# Designing a minibinder against adenylate cyclase 2

The binder covers a broad, highly charged surface of adenylate cyclase 2 from Tissierellia, made up of a sheet of strands, two helices and the loop that joins them. It is a 71-residue minibinder with three helices of its own. Every structure and binding outcome described here is a computational prediction, not a measurement.

Target sequence: MEKELECKVFTDDFNALMDKAIEMGAKMIAHEIQDNILIESNDFDLINNSDYLRIRITEDIFNNKTKKYLTYKKRINDTNVRHYDEYTIEFDNEENLKQILRFVKLDKQSSSKKERKSFEFMGARLDFDRWDKDFYPYPYLEIEVKNEEHLTQIINKLGIRKDQISTESISELRLKLQEN

Starting binder sequence: GSPYYSPADLQELFARIRQEEVERVARGLPPIPRASGDGDIDDEVDLRRRMREAGAKTLAEAARILREQRQ

The two are predicted to dock like this:
């Protein structure tokens, strides 16, 4: 498989950039709202501090389907590369699951909700992301390409300026926001 | 200067991307930060763990401490 690259594009007008891509032939392939709820305790830490428990609710707007999963991610520490084993069940009753977890002291439940509109464009994936304002207040386009030449083609075609590109993760961007 | 990428600007961008790949691998992370799948949430969990280990109670505290550790 060829090396993949990605970067984020920030703009003063998120909707205008999306409209431009559509006018130039981008085709929507997905529209999702995904809520990831990290489950922790105010009273104790998980025995393995590198593990985590989460609820994920994915609303697939494009196909009008919603899936709800509870996952325990068990960190595998036999290499120095981040790797998890996953233990997942699907569930229906979100309200009851959250309350059951609260009764057993898993009561620190932190939501990170993101809306994503995804497009295919010139062989690239374009993801237009908007987080809940409290998590990260600036929507952005994420461009996923096969290689450097491919990224060049997308940058030039969409007319992306030098001051609009970031190569940082959302976690790094959130930390950077605090420095001001 | 032009607000658009010259060939030299593109070389600088690609060098920055390559350097970030190296830095992520040094931290035990995938070289390409992928928003699809679990990457963003895995990163958030790693950040929370690093905050706990550093004694940081707020994201602002963490930003200061973790930046100092990288320099």
């Amino acid at each position: 498989m060829e090396k993949e690259l990605e970067c984020k594009v920030f703009t003063d007008d998120f909707n205008a950039l999306m409209d431009k891509a559509i006018e130039m032939g981008a085709k929507m392939i997905a529209h999702e709202i995904q809520d990831n709820i990290l489950i922790e305790s105010n009273d104790f830490d998980l025995i393995n501090n590198s593990d985590y428990l989460r609820i994920r609710i994915t609303e697939d707007i494009f196909n009008n389907k919603t899936k709800k999963y509870l996952t325990y991610k068990k960190r595998i520490n036999d290499t120095n590369v981040r790797h998890y084993d996953e233990y997942t069940i699907e569930f229906d009753n979100e309200e009851n699951l959250k309350q059951i977890l609260r009764f057993v002291k898993l009561d620190k439940q932190s939501s990170s909700k993101k809306e994503r509109k995804s497009f295919e464009f010139m062989g690239a994936r374009l993801d237009f992301d908007r987080w809940d304002k409290d998590f990260y207040p600036y929507p952005y386009l994420e461009i996923e390409v096969k290689n450097e030449e491919h990224l060049t083609q997308i940058i030039n075609k969409l007319g992306i300026r030098k001051d609009q590109i970031s190569t940082e993760s959302i976690s790094e961007l959130r930390l950077k926001l605090q420095e001001n | 200067g032009s607000p658009y990428y010259s060939p030299a600007d593109l070389q600088e961008l690609f060098a920055r991307i390559r350097q970030e790949e190296v830095e992520r691998v040094a931290r035990g992370l995938p070289p390409i930060p992928r928003a699809s799948g679990d990457g963003d949430i895995d990163d958030e969990v790693d950040l929370r763990r690093r905050m706990r280990e550093a004694g940081a109670k707020t994201l602002a505290e963490a930003a200061r401490i973790l930046r100092e550790q990288r320099q």

The binder's N-terminal loop and helix 1 follow the target from E148 to T167. Its helix 2 lies across the strands, offering acidic side chains to the target's R54, R56, K73 and K114, while helix 3 rests beside the target's L175 and Q178. All replacements are in the binder, and each candidate is built from, and compared with, the best design so far.

## Candidate 1: L10I/R27S/G37E

What L10I/R27S/G37E produces is much weaker predicted binding. In helix 1, I10 keeps the leucine's contact with the target's T152 and adds E148, but serine at 27 is short and uncharged, and the salt bridge to the target's E172 disappears. Loop position 37 only grazes the target's R56 as either residue. The binder's S2 also loses its backbone hydrogen bond to the target's K162. These polar losses may outweigh the added packing, and the starting design is kept.

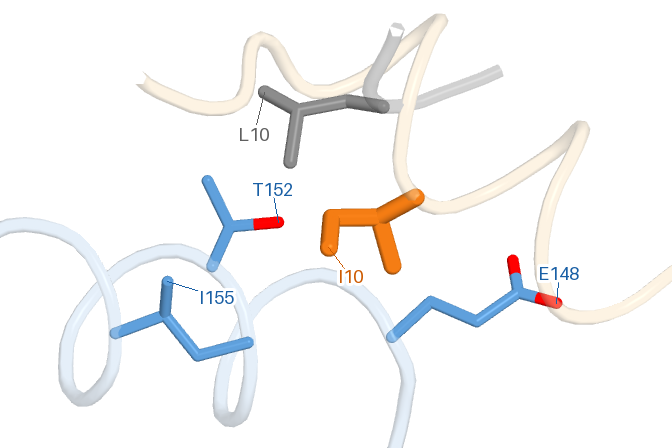
L10I beside the target's E148, T152 and I155, with the old side chain gray, the new one orange and target residues blue. These views use one predicted model apiece and draw its polar contacts as dashes; the text counts only contacts that most of the models share.

## Candidate 2: R34K/A35Y/A63N

The computed verdict on R34K/A35Y/A63N is sharply reduced binding. In the binder's central loop, R34 forms a salt bridge with the target's E4 and a backbone hydrogen bond with E6. Lysine keeps neither, although it carries the same charge. Y35 gains packing against the target's R116, but in helix 3 the polar N63 gives up the alanine's contact with the target's L175. Losing attachments at separate sites plausibly explains the decline, and the candidate is discarded.

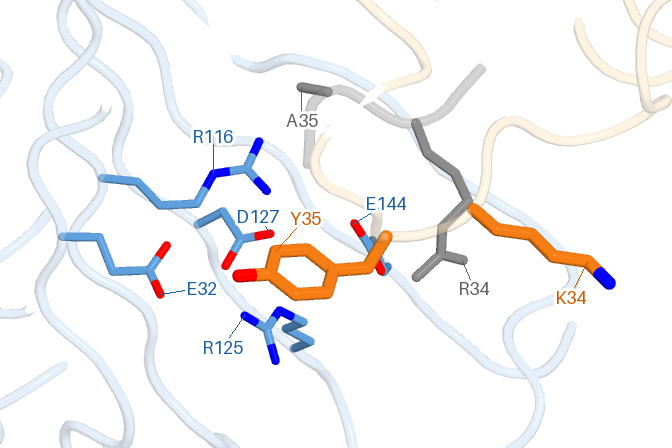
A35Y and R34K with the target's E32, R116, R125, D127 and E144, the old binder superimposed on the new pose.

## Candidate 3: E20L/E21D/A63L

E20L/E21D/A63L is predicted to be strongly unfavorable for binding. No reliable bound arrangement emerges, so only the old contacts offer clues. In helix 1, E20 merely brushes the target's T167, while E21 pairs with the target's K3, which a shorter aspartate might not reach. A63 lies against the target's L175, where leucine could be too bulky. The starting design stays.

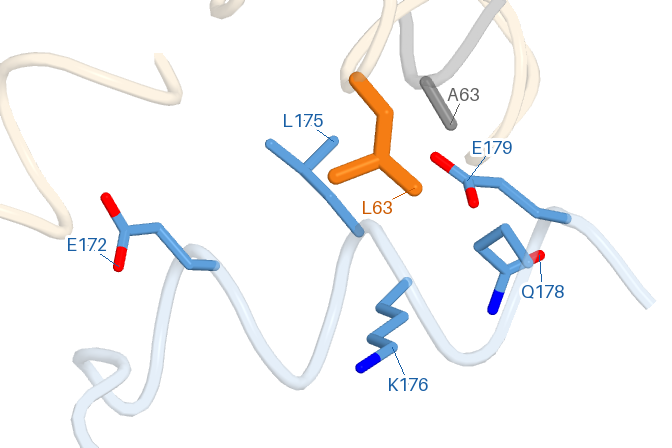
A63L near the target's E172, L175, K176, Q178 and E179, the variant superimposed on the earlier design's pose.

## Candidate 4: G28N/D43H

Applied to the best design so far, G28N/D43H heavily disfavors binding in the model, and the binder's placement becomes uncertain. D43 in helix 2 forms a salt bridge with the target's R82, which histidine cannot reproduce. G28, in the loop near the target's N80, V81 and R82, may benefit from glycine's backbone freedom. Either replacement could be responsible, and neither is retained.

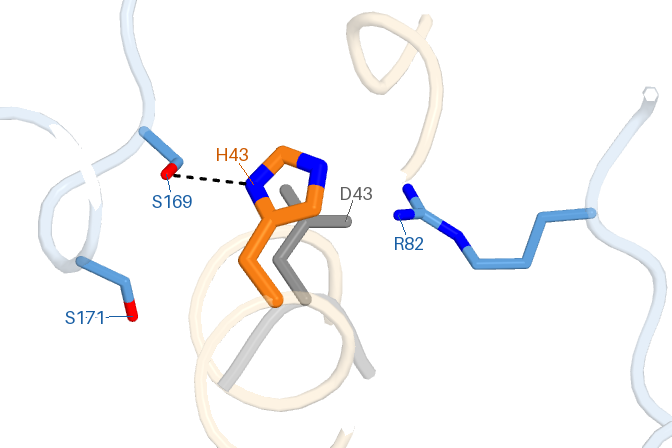
D43H with the target's R82, S169 and S171.

## Candidate 5: P3Y/L13Y/R24Q

One would expect the P3Y/L13Y/R24Q variant to bind the target far more weakly. It too lacks a dependable modelled position. In the starting design, P3 rests against the target's R161 and shares a backbone hydrogen bond with K162. In helix 1, L13 meets the target's I165, and R24 has only marginal contact with T167. Tyrosine might loosen the proline-restrained loop or crowd the hydrophobic contact at 13. The starting design remains the best so far.

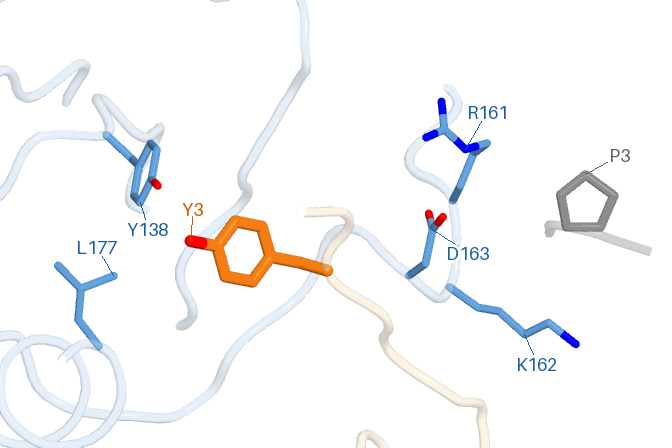
P3Y near the target's Y138, R161, K162, D163 and L177, the variant superimposed on the earlier design's pose.

## Candidate 6: E20R/I32N

According to the structural model, E20R/I32N increases binding to the target. Where E20 hardly reaches the target's T167, arginine lies against that residue, hydrogen-bonds to its backbone and forms a salt bridge with E172. A long, positive side chain suits this acidic neighborhood. In the loop, N32 largely gives up the isoleucine's packing with the target's E4 and E6, although the adjacent P33 now meets E6. The arginine is the likelier source of the gain, but it is not tested alone. Both replacements are carried forward.

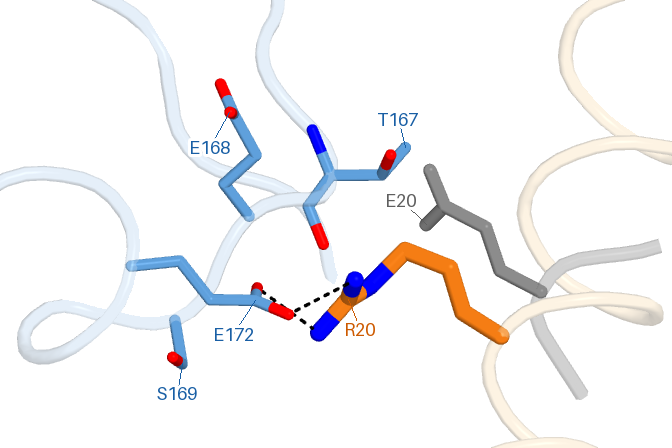
E20R with the target's T167, E168, S169 and E172.

## Candidate 7: R16N/I17F/G28S

R16N/I17F/G28S produces much weaker predicted binding. In helix 1, F17 makes firm contact with the target's L5, C7, L151 and T167, where isoleucine makes little. However, N16 loses the arginine's hydrogen bond to the target's T167, and S28 loses the glycine's backbone hydrogen bond to the target's R75. The binder's S2 and P3 also release the target's K162. Better local packing may therefore come at the expense of the fit elsewhere. Candidate 6 is kept.

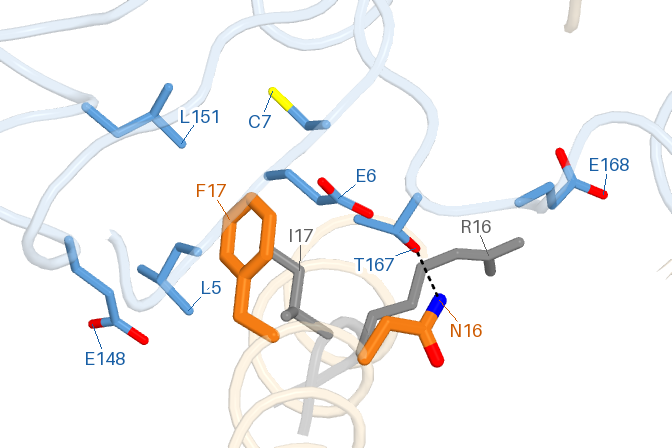
I17F and R16N with the target's L5, E6, C7, E148, L151, T167 and E168.

## Candidate 8: Y4F/D43P

The verdict on Y4F/D43P is a large predicted reduction in binding. F4 differs from tyrosine only by the hydroxyl group, yet it no longer holds against the target's G159 and R161. Position 43 moves from the target's S169 to a nonpolar patch of W131, F135 and I170, and gains a backbone hydrogen bond to S171. Meanwhile the binder's D38 loses its salt bridge to the target's R54, and S2 and P3 lose their bonds to the target's K162. Proline may distort helix 2 and shift the binder. Candidate 6 stands.

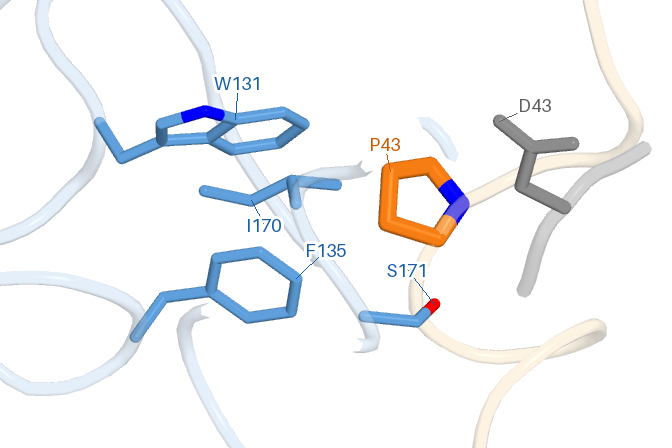
D43P with the target's W131, F135, I170 and S171, the old binder superimposed on the new pose.

## Candidate 9: R16Y/R67Y

R16Y/R67Y is unfavorable for binding in the prediction. The local contacts do not explain this: Y16 keeps a hydrogen bond to the target's T167 and adds another to its backbone, and Y67 in helix 3 meets the target's E179 more closely than arginine does. The cost may lie at the N-terminus, where the binder's S2 and P3 again detach from the target's K162, despite new bonds in that region from the binder's Y5 and E12. Neither tyrosine is retained.

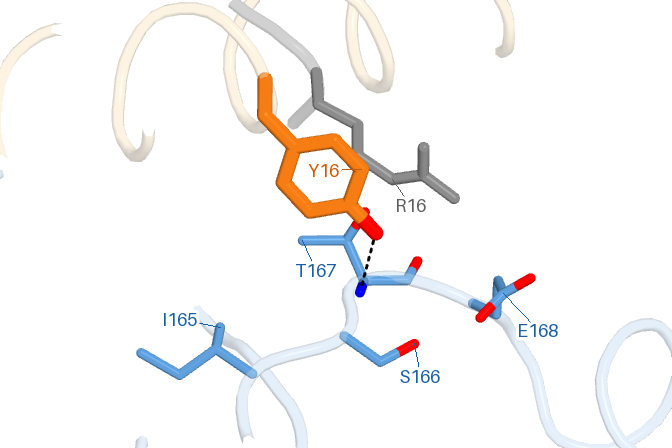
R16Y with the target's I165, S166, T167 and E168.

## Candidate 10: D9R/R52Q/L59F

D9R/R52Q/L59F is computed to disfavor binding strongly, and it yields no trustworthy complex. D9 in helix 1 pairs with the target's K162, so arginine would turn attraction into repulsion. Glutamine cannot maintain the salt bridge from R52 in helix 2 to the target's E40, and phenylalanine adds bulk where L59 in helix 3 meets the target's Q178. The charge changes are plausible causes. Candidate 6 remains the best design so far.

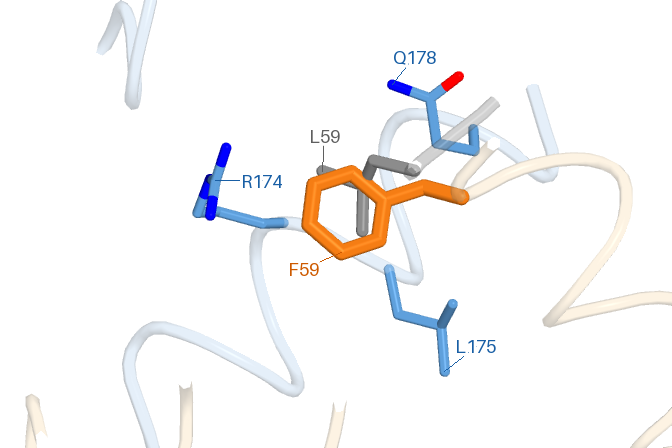
L59F with the target's R174, L175 and Q178.

## Candidate 11: P33F/I41V/A62Y

The P33F/I41V/A62Y variant is expected to bind the target more tightly. Loop position 33 exchanges the proline's contact with the target's E6 for aromatic packing against E4. In helix 2, V41 retains the isoleucine's partners, the target's N36 and Y52. In helix 3, Y62 reaches the target's L175, which alanine scarcely touches, and the binder's R70 gains a salt bridge to the target's E179. The added ring surface may more than offset the loss of R34's contacts with the target's E144. All three replacements are carried forward.

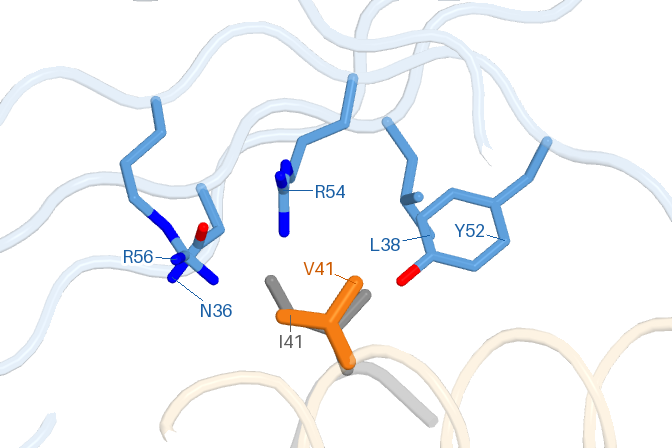
I41V with the target's N36, L38, Y52, R54 and R56.

## Candidate 12: R16Q/E21R/V41I

In the model, R16Q/E21R/V41I leaves binding essentially unaffected. Q16 hydrogen-bonds to the target's T167, which R16 now only skims. R21 adds a salt bridge and a hydrogen bond to the target's E4, where E21 has no lasting partner. These additions bring no net benefit. I41 meets the same target residues as valine, N36 and Y52, suggesting that either branched side chain fits. Candidate 11 is kept.

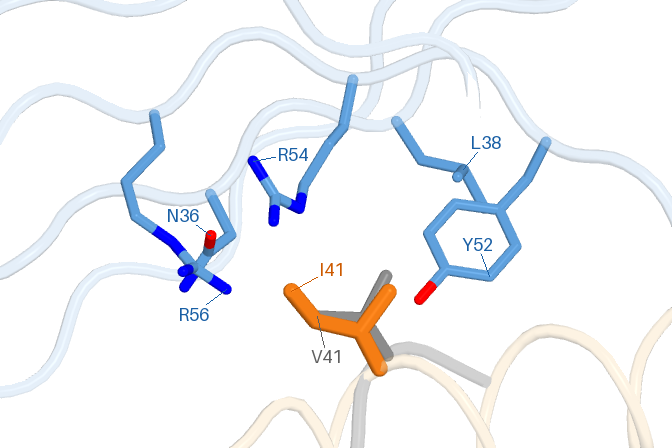
V41I with the target's N36, L38, Y52, R54 and R56.

## Candidate 13: Y4W/R27S/F33L

The predicted result of Y4W/R27S/F33L is far weaker binding. W4 keeps the tyrosine's contact with the target's G159 but loses R161, and L33 fails to hold the target's E4 as phenylalanine does. R27 is by now only loosely associated with the target's E172, and serine makes no stable contact. The lost packing at 4 and 33 seems the likelier cause. Candidate 11 stands.

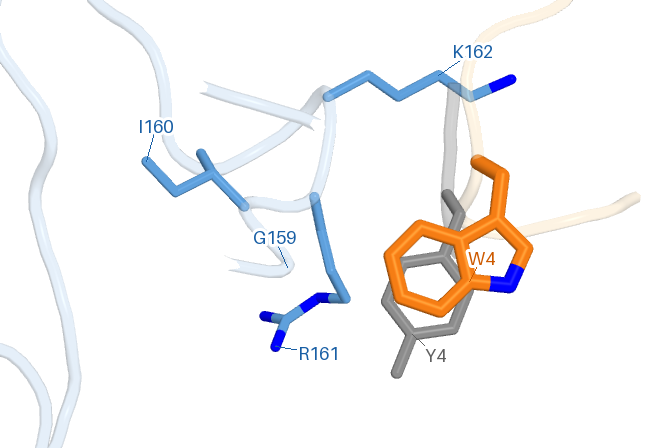
Y4W with the target's G159, I160, R161 and K162.

## Candidate 14: S2N/R20I/F33V

The computed verdict on S2N/R20I/F33V is reduced binding. N2 preserves the backbone hydrogen bond to the target's K162, and V33 still meets the target's E4 while adding L5. I20 stays against the target's T167 but loses the arginine's contact with E168 and its salt bridge to E172. This supports the inference from candidate 6 that length and positive charge matter at 20. The replacements are discarded.

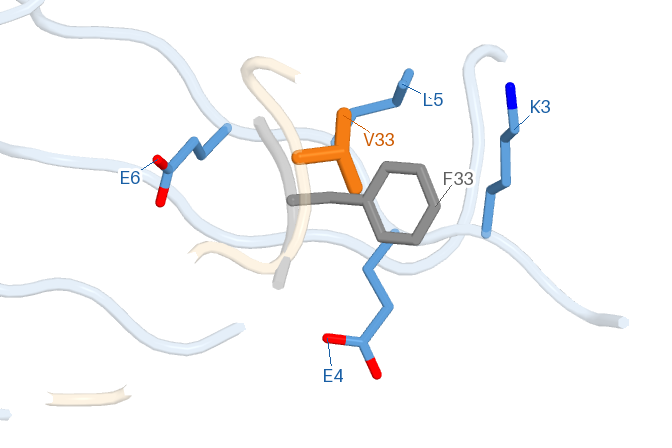
F33V with the target's K3, E4, L5 and E6.

## Candidate 15: F14L/L29V/R52L

F14L/L29V/R52L is predicted to be unfavorable for binding. Each new side chain is smaller than the old. In helix 1, L14 keeps the target's E148 but no longer reaches L151. In the loop, V29 retains only a trace of the leucine's contact with the target's R82. L52 cannot form the arginine's salt bridge to the target's E40 and just grazes D45. These losses probably add up, and candidate 11 is kept.

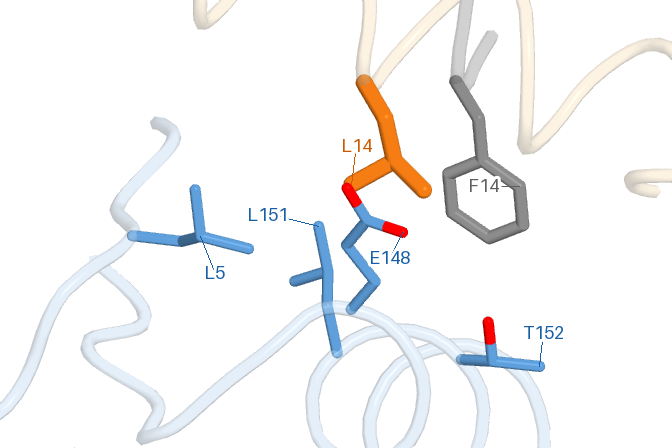
F14L with the target's L5, E148, L151 and T152.

## The final design

The best design overall is candidate 11, which carries E20R/I32N/P33F/I41V/A62Y. It is predicted to bind far better than the starting design, and its interface is modelled with confidence.

Final binder sequence: GSPYYSPADLQELFARIRQREVERVARGLPPNFRASGDGDVDDEVDLRRRMREAGAKTLAEYARILREQRQ

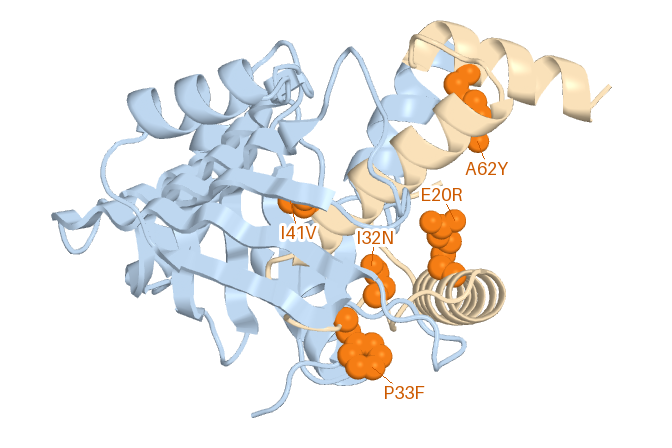
The whole final complex, with the target pale blue, the binder pale orange and the side chains that differ from the start as orange spheres.

## What this target wants from a binder

Because replacements come in groups, preferences at single positions are inferences. At the N-terminus, the predictions favor backbone hydrogen bonds from positions 2 and 3 to the target's K162, tyrosine at 4 against the target's G159 and R161, and an acid at 9 to pair with K162. Helix 1 does best with hydrophobic residues at 10, 13 and 14, including a ring at 14 that reaches the target's L151, and with arginine at 20 for the target's T167 and E172.

In helix 2, the favored design sets D38, D40, D42 and E44 against basic target residues, and V45 against the target's L38 and Y52, though these positions are never varied. Valine or isoleucine suits 41, and arginines at 48 and 52 complement the target's E40. Aromatic residues at 33 and 62 appear useful against the target's E4 and L175.

The predictions argue against removing the charge at 9, 20 or 52, shrinking the side chains at 14, 29 or 33, and placing histidine or proline at 43, or asparagine or leucine at 63. They also disfavor new local contacts that come with the loss of the N-terminal backbone bonds to the target's K162.